# Tuning a Minibinder Against 5-Formyltetrahydrofolate Cyclo-Ligase

The target is 5-formyltetrahydrofolate cyclo-ligase from Bacteroidales.

Target sequence: MDKKEIKKTIRKEIAHLKKNHTMEWQEKMSALILSKLEETDQFRNARSIAIYHAIPGEVQTESFINKWHKAKQLYLPVIENDFLKLQPYHGPDNLKAGVFGILEPASNHPVDVSDISLIIVPGVAFDKNRNRMGRGKGYYDKLLKHSQACKIGICYEFQLIDEVPSESFDVPMDVVITESKVI

Starting design, a 70-residue minibinder: SVVSESEVEELADQWEEFVEDHGDEISAFPYSARKANRAYRQLRKNPDKVSEETFQTLKQLLEQFKKALQ

Co-folded model of the target and the binder:
């Protein structure tokens, strides 16, 4: 069975597991996961941090962003020419309507990532060797490949699997955090 | 409420399915993604108590993302 078929099966299994966990459970575990992140030296020492705004089934990051955006320089992703770029986040009041009326930050100056010291990374699955599996579109794979930042994956424990099908050129995380583990 | 529970559940399911296919792109619109996620959470937490405003918020964002991403 090739790796493409294995990844498809894993995505289906993880999607099924997400449905077995309530929104209340996800909110509670997200708070535990992000509390563990806050206790790391990597987070404490970082001045510039890339993070994502959560969608359903991901570790929920909204409260974390609200808590830290004044104390740290946060960066959020934007797509530019089929690549994820990072833009500074200056709080909720800096909005503009984008294409088709979707709200976006008023400033759209993608930054040189050389000053970003920490990237908080979502994924569909991670394994004990800190390999990451995404949605298969390569956005984070390209971003991580070209970044010297510390890379911390965050996920729920049910997203830790025995083995992510990975290639030698894939970028492992430096740390993976779940509600029960820091690996 | 004006919005039926079955319509609420159907919209929430549609958003979930769309997110599975387009999650990384949706995340690249963080303010709209936050607004959609807040509305989606309300639909799932209290499907019998969803206001028309909350329902229309998620419905309109889904339509907007479909136009932007398809």
């Amino acid at each position: 069975m090739d790796k493409k078929e294995i990844k498809k099966t894993i995505r289906k299994e993880i999607a099924h597991l997400k449905k077995n966990h309530t929104m209340e459970w996800q909110e509670k575990m997200s708070a535990l996961i992000l509390s563990k992140l806050e206790e790391t030296d990597q987070f404490r020492n970082a001045r510039s941090i890339a993070i994502y705004h959560a969608i359903p089934g991901e570790v929920q990051t909204e409260s974390f962003i609200n808590k830290w955006h004044k104390a740290k320089q946060l960066y959020l992703p934007v797509i530019e020419n089929d690549f994820l770029k990072l833009q500074p986040y200056h709080g909720p009041d800096n909005l503009k309507a984008g294409v088709f009326g979707i709200l976006e930050p008023a400033s759209n100056h993608p930054v040189d990532v050389s000053d970003i010291s920490l990237i908080i990374v979502p994924g569909v699955a991670f394994d004990k060797n800190r390999n990451r599996m995404g949605r298969g579109k390569g956005y984070y794979d390209k971003l991580l490949k070209h970044s010297q930042a510390c890379k911390i994956g965050i996920c729920y424990e049910f997203q830790l699997i025995d083995e992510v099908p990975s290639e030698s050129f894939d970028v492992p995380m430096d740390v993976v955090i779940t509600e029960s583990k820091v690996i | 409420s004006v919005v039926s529970e079955s319509e609420v559940e159907e919209l929430a399911d549609q958003w979930e399915e769309f997110v599975e296919d387009h999650g990384d792109e949706i995340s690249a619109f963080p303010y709209s993604a936050r607004k959609a996620n807040r509305a989606y959470r309300q639909l799932r937490k209290n499907p019998d108590k969803v206001s028309e405003e909350t329902f229309q918020t998620l419905k309109q964002l889904l339509e907007q993302f479909k136009k932007a991403l398809q």

Every structure and every verdict on binding below is computed, the verdicts resting on how a modelled interface is judged, and nothing here has been measured.

## The middle of helix 2

The first mutant carries three mutations, W15→V, N37→W and R41→L. The modelled interaction gets much weaker, so the starting design stays the reference. In the reference, binder W15 on helix 1 lies against target P56, while N37 and R41 on helix 2 both hydrogen-bond to target Q60; R41 also pairs with target E27. V15 only grazes P56. W37 touches more of the target, reaching M23 and P56, but its hydrogen bond is gone, and L41 keeps M23 alone. Leucine has no charge to offer E27, which may be part of the cost, though the three mutations cannot be separated.

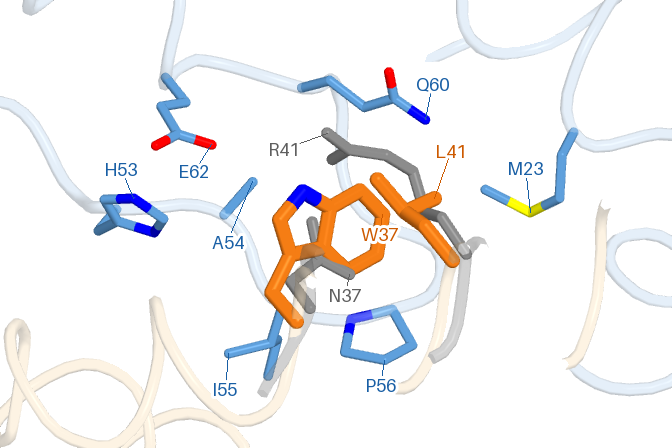
N37→W and R41→L near target M23, P56, Q60 and E62, with the old side chain gray, the new one orange and the target's residues blue. Dashes in these pictures mark polar contacts in a single prediction; some don't hold up in repeat predictions, and the text doesn't count them.

The next mutant joins P30→T with N37→Y. Its modelled interaction is much weaker than the reference's, and the reference does not change. P30 opens helix 2 and rests on target H53 and L76; N37 touches target I55 and bonds to Q60. The model offers no pose of this mutant reliable enough to read, so new contacts cannot be described. Tyrosine is far bulkier than asparagine and may not fit at 37, but the loss could equally come from position 30.

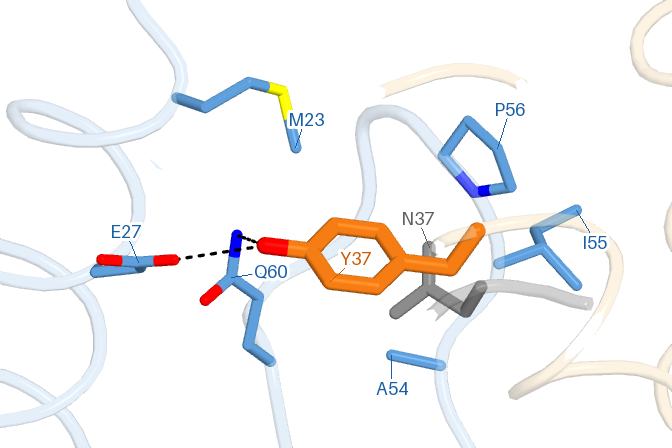
N37→Y beside target M23, I55, P56 and Q60.

## The K137 side and the M23 patch

Here E25→A is paired with Q64→N. The modelled interaction gets weaker, by a plain rather than a large margin, and the reference stands. On helix 1, binder E25 forms a salt bridge with target K137 and also touches I79 and Y139; alanine keeps only Y139. On helix 3, Q64 lies against target I102, whereas N64 hydrogen-bonds to the backbone of F100. The backbone hydrogen bond from binder D21 to K137 disappears too. A likely reason is the missing negative charge opposite K137, although Q64→N may contribute.

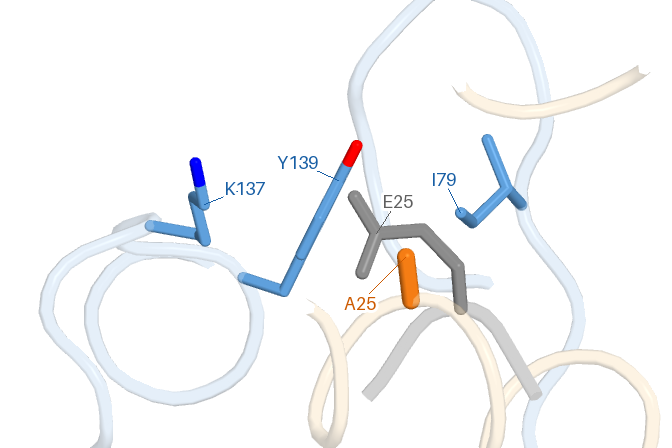
E25→A near target I79, K137 and Y139.

Two helix 2 positions change next, Y40→K and R44→M. Much weaker is the verdict on the modelled interaction, and the reference is kept. Y40 packs against target M23 and P56, and R44 against M23. K40 retains P56 but loses M23, while M44 finds no lasting partner on the target. Elsewhere, W15 comes away from P56 and N37 loses its bond to Q60. Swapping an aromatic ring for a charged chain probably suits this greasy patch poorly, but R44→M clouds the comparison.

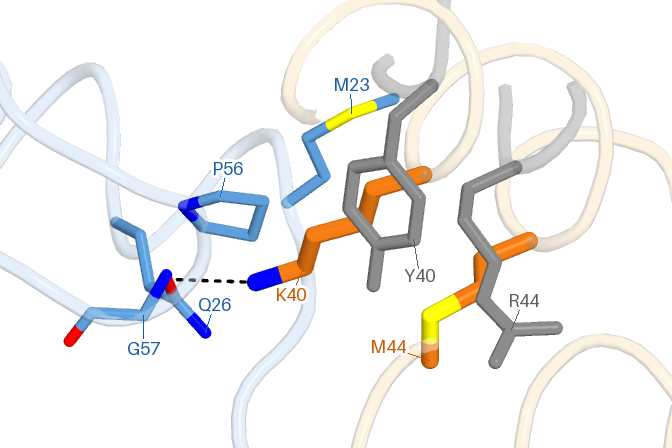
Y40→K and R44→M around target M23 and P56.

The following mutant combines D21→Y, I26→N and Y40→I. The modelled interaction becomes much weaker, leaving the reference in place. In the reference, the backbone of D21 hydrogen-bonds to target K137, I26 touches target I55, and Y40 covers M23 and P56. No trustworthy pose exists for the mutant, so the contacts cannot explain the result. Putting polar asparagine opposite hydrophobic I55 is one plausible fault among three mutations.

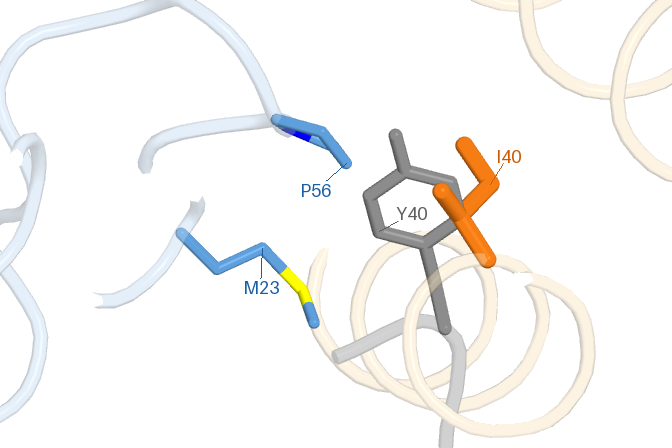
Y40→I facing target M23 and P56.

E16→D, E25→D and Y40→M come together next. Once more the modelled interaction is much weaker, and the reference holds. Position 16 grazes target K19 before and after. D25 still touches target K137 and Y139, and its side chain hydrogen-bonds to K137's backbone, but the salt bridge and the contact with I79 are lost. M40 keeps P56 without M23. Binder W15 and V19 also leave P56. Aspartate is shorter than glutamate, which may explain the broken charge pair; the share owed to Y40→M is unknown.

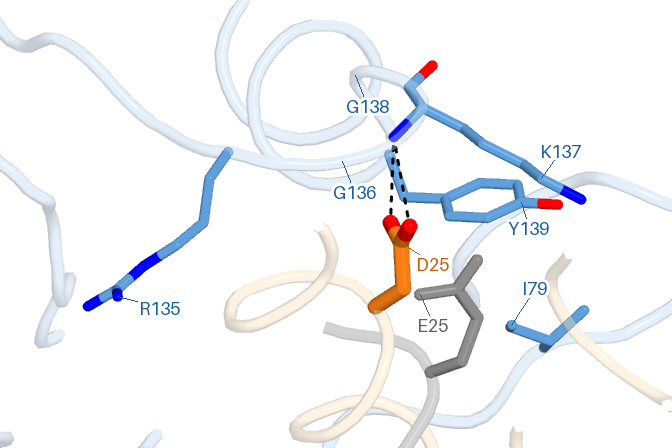
E25→D near target I79, G136, K137 and Y139.

## The start of helix 2, and helix 3

Three neighbours change at once: P30→Y, Y31→D and S32→D. The modelled interaction gets much weaker, and the reference carries on. Y30 gains a good deal, touching target H53, L76, V78, L95 and P105 and bonding to the backbone of L76 and P77. D32 bonds to the backbone of target I102 and L103, where S32 bonds to L103's alone. Y31, however, spreads over Y89, P92, L95, L103, E104 and P105, while D31 only brushes L95. The small, charged aspartate probably cannot replace that aromatic packing. At the far side, W15 and V19 lose P56.

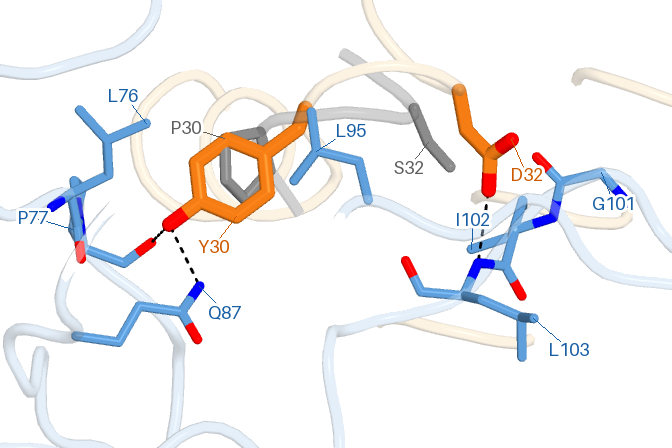
P30→Y and S32→D near target L76, P77, I102 and L103.

Next come N37→Q on helix 2 and Q64→G on helix 3. The modelled interaction gets stronger, and this mutant becomes the new reference. Q37 keeps target I55 and the hydrogen bond to Q60 and adds A54. G64, having no side chain, merely skims F100 and I102. Binder K45 also picks up contact with target E27. Glutamine is longer than asparagine but equally polar, so it may reach further without giving up its bond; the pair was not split, so the credit stays shared.

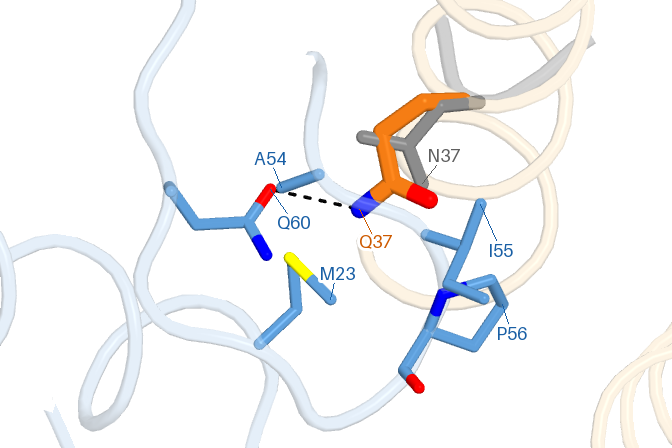
N37→Q among target A54, I55, P56 and Q60.

On the new reference, P30→N is combined with L61→F. This leaves the modelled interaction much weaker, and the reference is unchanged. N30 still rests on target L76 and hydrogen-bonds to the backbone of P77; F61, on helix 3, now packs against target I102, where L61 barely met G101. Those local gains do not explain the loss. Other changes are less favourable: K45 drops M23 and E27, and binder D24 comes close to target E58. That meeting of two negative charges may contribute.

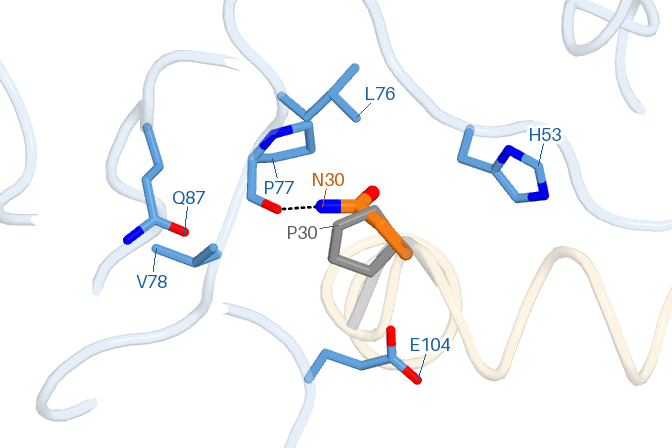
P30→N beside target H53, L76 and P77.

F29→M and R34→E make up the next mutant. Its modelled interaction is much weaker, and the reference remains. F29, in the loop before helix 2, touches target I102 and E104; M29 touches L103 instead. R34 packs on target H53 and E62, whereas E34 sets one negative charge near another at E62. Repulsion there is a reasonable explanation, though F29→M may share the blame.

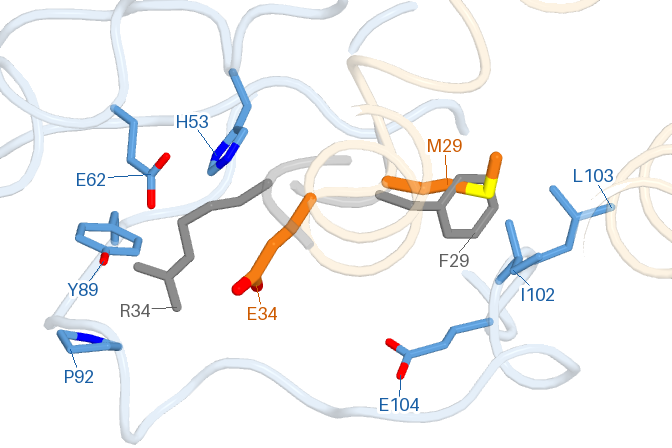
F29→M and R34→E near target H53, E62, I102, L103 and E104.

E20→K, on helix 1, is tried with P30→S. The modelled interaction again comes out much weaker, and the reference keeps its place. E20 forms a salt bridge with target K18, and P30 rests on target L76. The mutant has no dependable pose, so its contacts stay unknown. Lysine at 20 would place a positive charge where K18 already has one, which may hurt, but P30→S cannot be excluded.

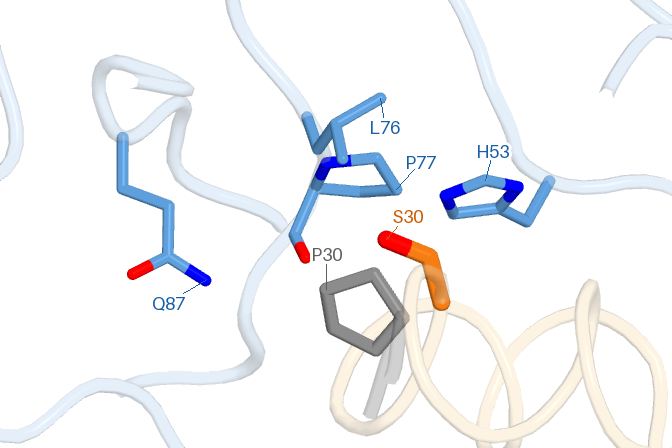
P30→S laid onto the earlier design's pose, near target H53, L76 and P77.

## Around P56, L95 and L103

W15→Y and Y31→E are introduced together. The modelled interaction strengthens, and the mutant becomes the reference. Y15 still packs on target P56, and E31 still touches target L95 and L103. R44 gains contact with target M23, while D24 loses Y140. Tyrosine remains aromatic, which may be why the P56 contact survives. Nothing in these contacts clearly accounts for the improvement, nor do they show which mutation matters more.

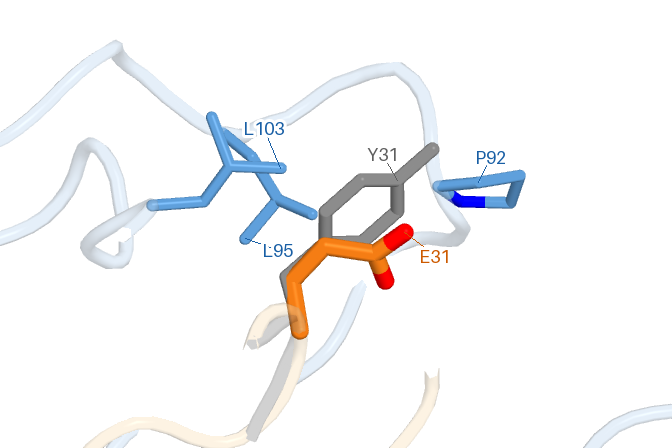
Y31→E near target P92, L95 and L103.

The next mutant pairs E31→H with R34→A. The modelled interaction is essentially unchanged, so the reference is retained. H31 reaches more of the target, touching Y89 and P105 as well as L95 and L103. A34 keeps H53 but gives up both the packing and the salt bridge with target E62, and E20 loses its pairing with K18. The wider contact of the aromatic histidine may offset the lost charge pairs.

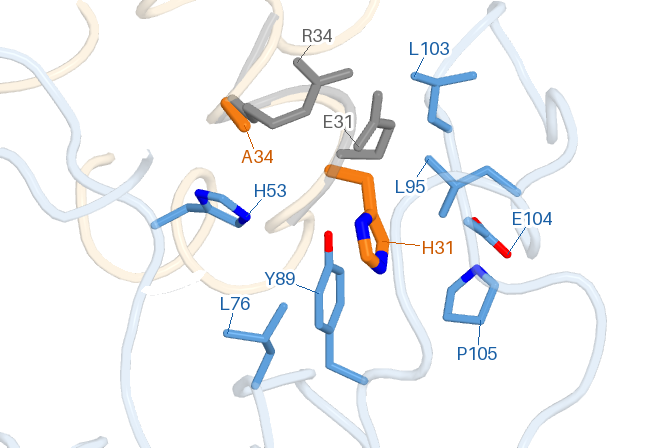
E31→H and R34→A around target H53, Y89, L95, L103 and P105.

V19→W on helix 1 now joins P30→S. The modelled interaction gets much weaker, and the reference stays. W19 preserves everything V19 has: packing on target I55 and P56, and a backbone hydrogen bond to R135. S30 exchanges target L76 and P105 for H53. Around them, Y15 lets go of P56, F29 of I102 and E31 of L103. Tryptophan's size may push neighbours aside, yet P30→S could be responsible instead.

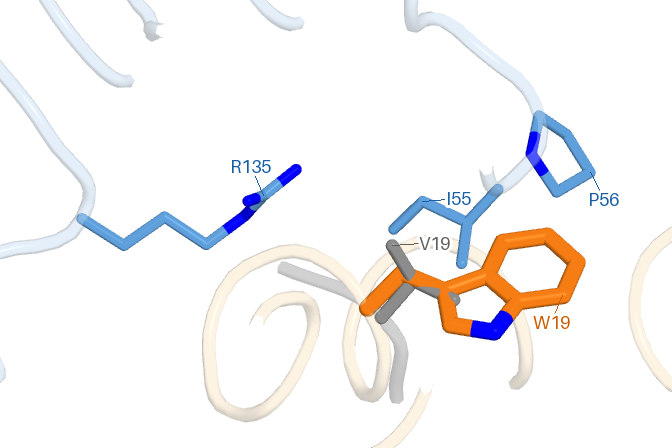
V19→W against target I55, P56 and R135.

## The M23 patch and the helix 1 face

R41→M and R44→K are both on helix 2. The modelled interaction holds level, and the reference is not replaced. R41 has salt bridges with target E27 and E62; M41 gives them up but still packs on M23 and E27 and adds Q60. K44 keeps the M23 contact of R44. Hydrophobic packing by methionine may make up for the lost charge pairs.

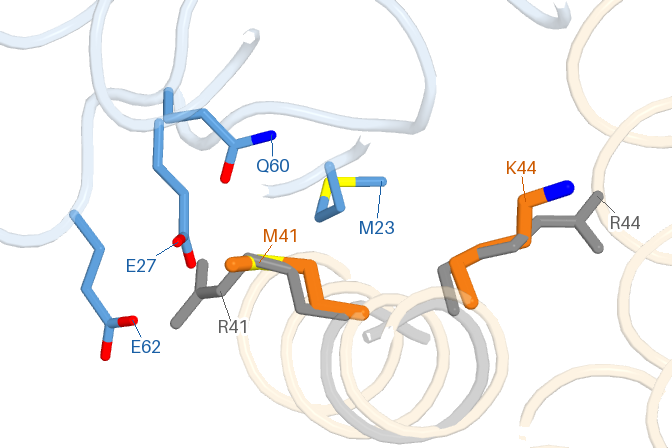
R41→M and R44→K near target M23, E27, Q60 and E62.

H22→R on helix 1 is combined with F29→A in the loop. The modelled interaction barely differs, and the reference continues. H22 hydrogen-bonds to target K137, while R22 brings a second positive charge near it. A29 loses I102 but touches L103 and E104. I26 now packs on target I55, and P30 on L95. These new contacts may balance the like charges at K137.

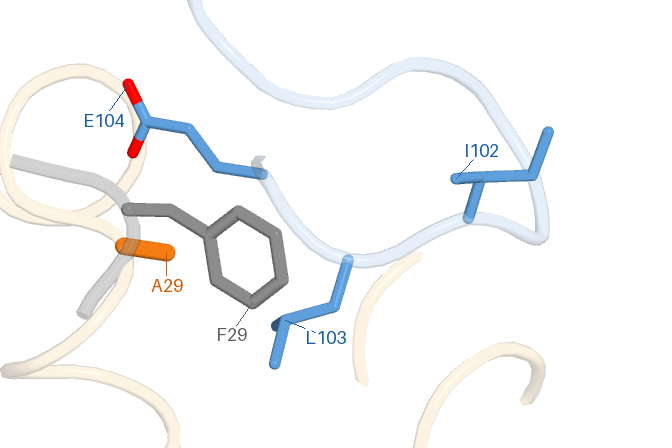
F29→A near target I102, L103 and E104.

D21→Y and A33→F form the next pair. Much weaker again, the modelled interaction gives no cause to change the reference. The backbone of D21 hydrogen-bonds to target K137, and A33, on helix 2, only just meets target A54. No reliable pose is available, so the contacts cannot say what fails. Phenylalanine is much larger than alanine and may crowd a tight spot, but D21→Y is an equally open suspect.

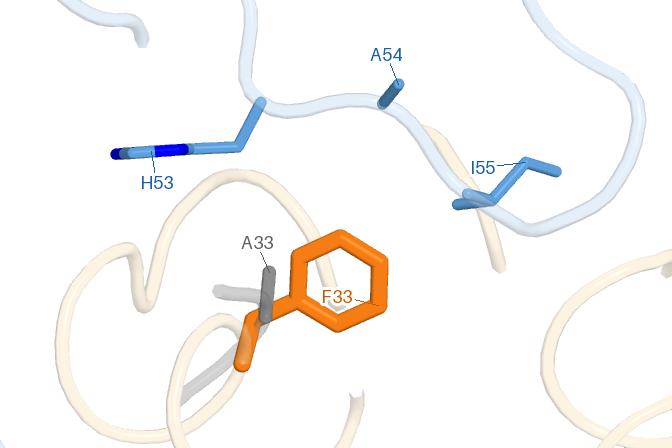
A33→F near target H53, A54 and I55.

V19→T, I26→V and A68→K arrive together. The modelled interaction gets stronger, and the mutant becomes the reference. T19 keeps target I55, P56 and the backbone bond to R135. V26 packs on I55, which I26 scarcely met. K68, at the end of helix 3, has no lasting contact with the target. E16 now reaches P56, D24 reaches Y140 and E31 reaches P92. The firmer hydrophobic contact at I55 may help, though no single mutation can be credited.

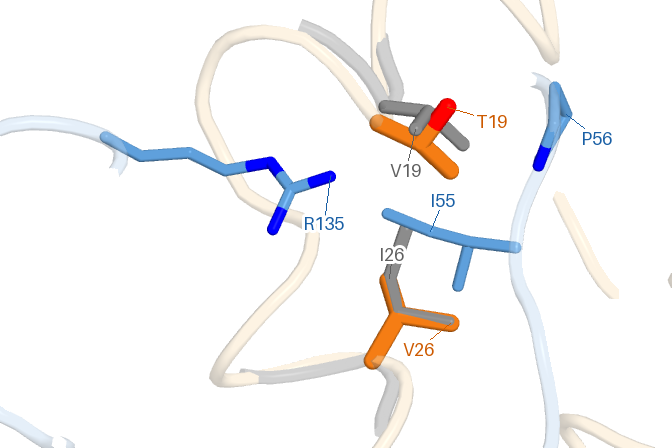
V19→T and I26→V against target I55, P56 and R135.

This mutant is the best design of all, with a modelled interaction far stronger than that of the starting design.

Final design: SVVSESEVEELADQYEEFTEDHGDEVSAFPESARKAQRAYRQLRKNPDKVSEETFQTLKQLLEGFKKKLQ

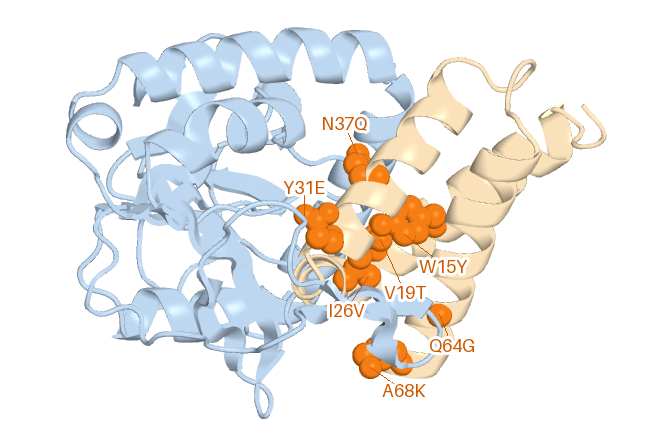
The whole final complex, with the target pale blue, the binder pale orange and the side chains that differ from the start shown as orange spheres.

## What this target wants from a binder

The predictions favor a binder that meets the target mainly through helices 1 and 2. Around target I55 and P56, they favor an aromatic residue at 15, small side chains at 19 and 26, and a long polar glutamine at 37. Tryptophan or tyrosine at 37, tryptophan at 19 and asparagine at 26 appear only in much weaker mutants, always with companions.

Y40 is best left covering M23 and P56: lysine, isoleucine and methionine all come with large losses. P30 deserves the same caution, since threonine, tyrosine, asparagine and serine do no better, though never tested alone. Nearby, R41 and R44 tolerate methionine and lysine together, so R41's charge pairs look useful rather than essential.

Charge matters at the edges. Acids at 24 and 25 suit target R135 and K137, and glutamate looks preferable to aspartate or alanine at 25. An acid at 34 faces target E62 and is best avoided, while alanine there is tolerated alongside histidine at 31. Position 31 accepts glutamate or histidine; aspartate appears only in a much weaker triple mutant. D21 is best kept, and bulk at 33 is a risk, although these two were changed together. Helix 3 seems to matter less, as glycine at 64 and lysine at 68 both occur in improved designs with little or no contact of their own.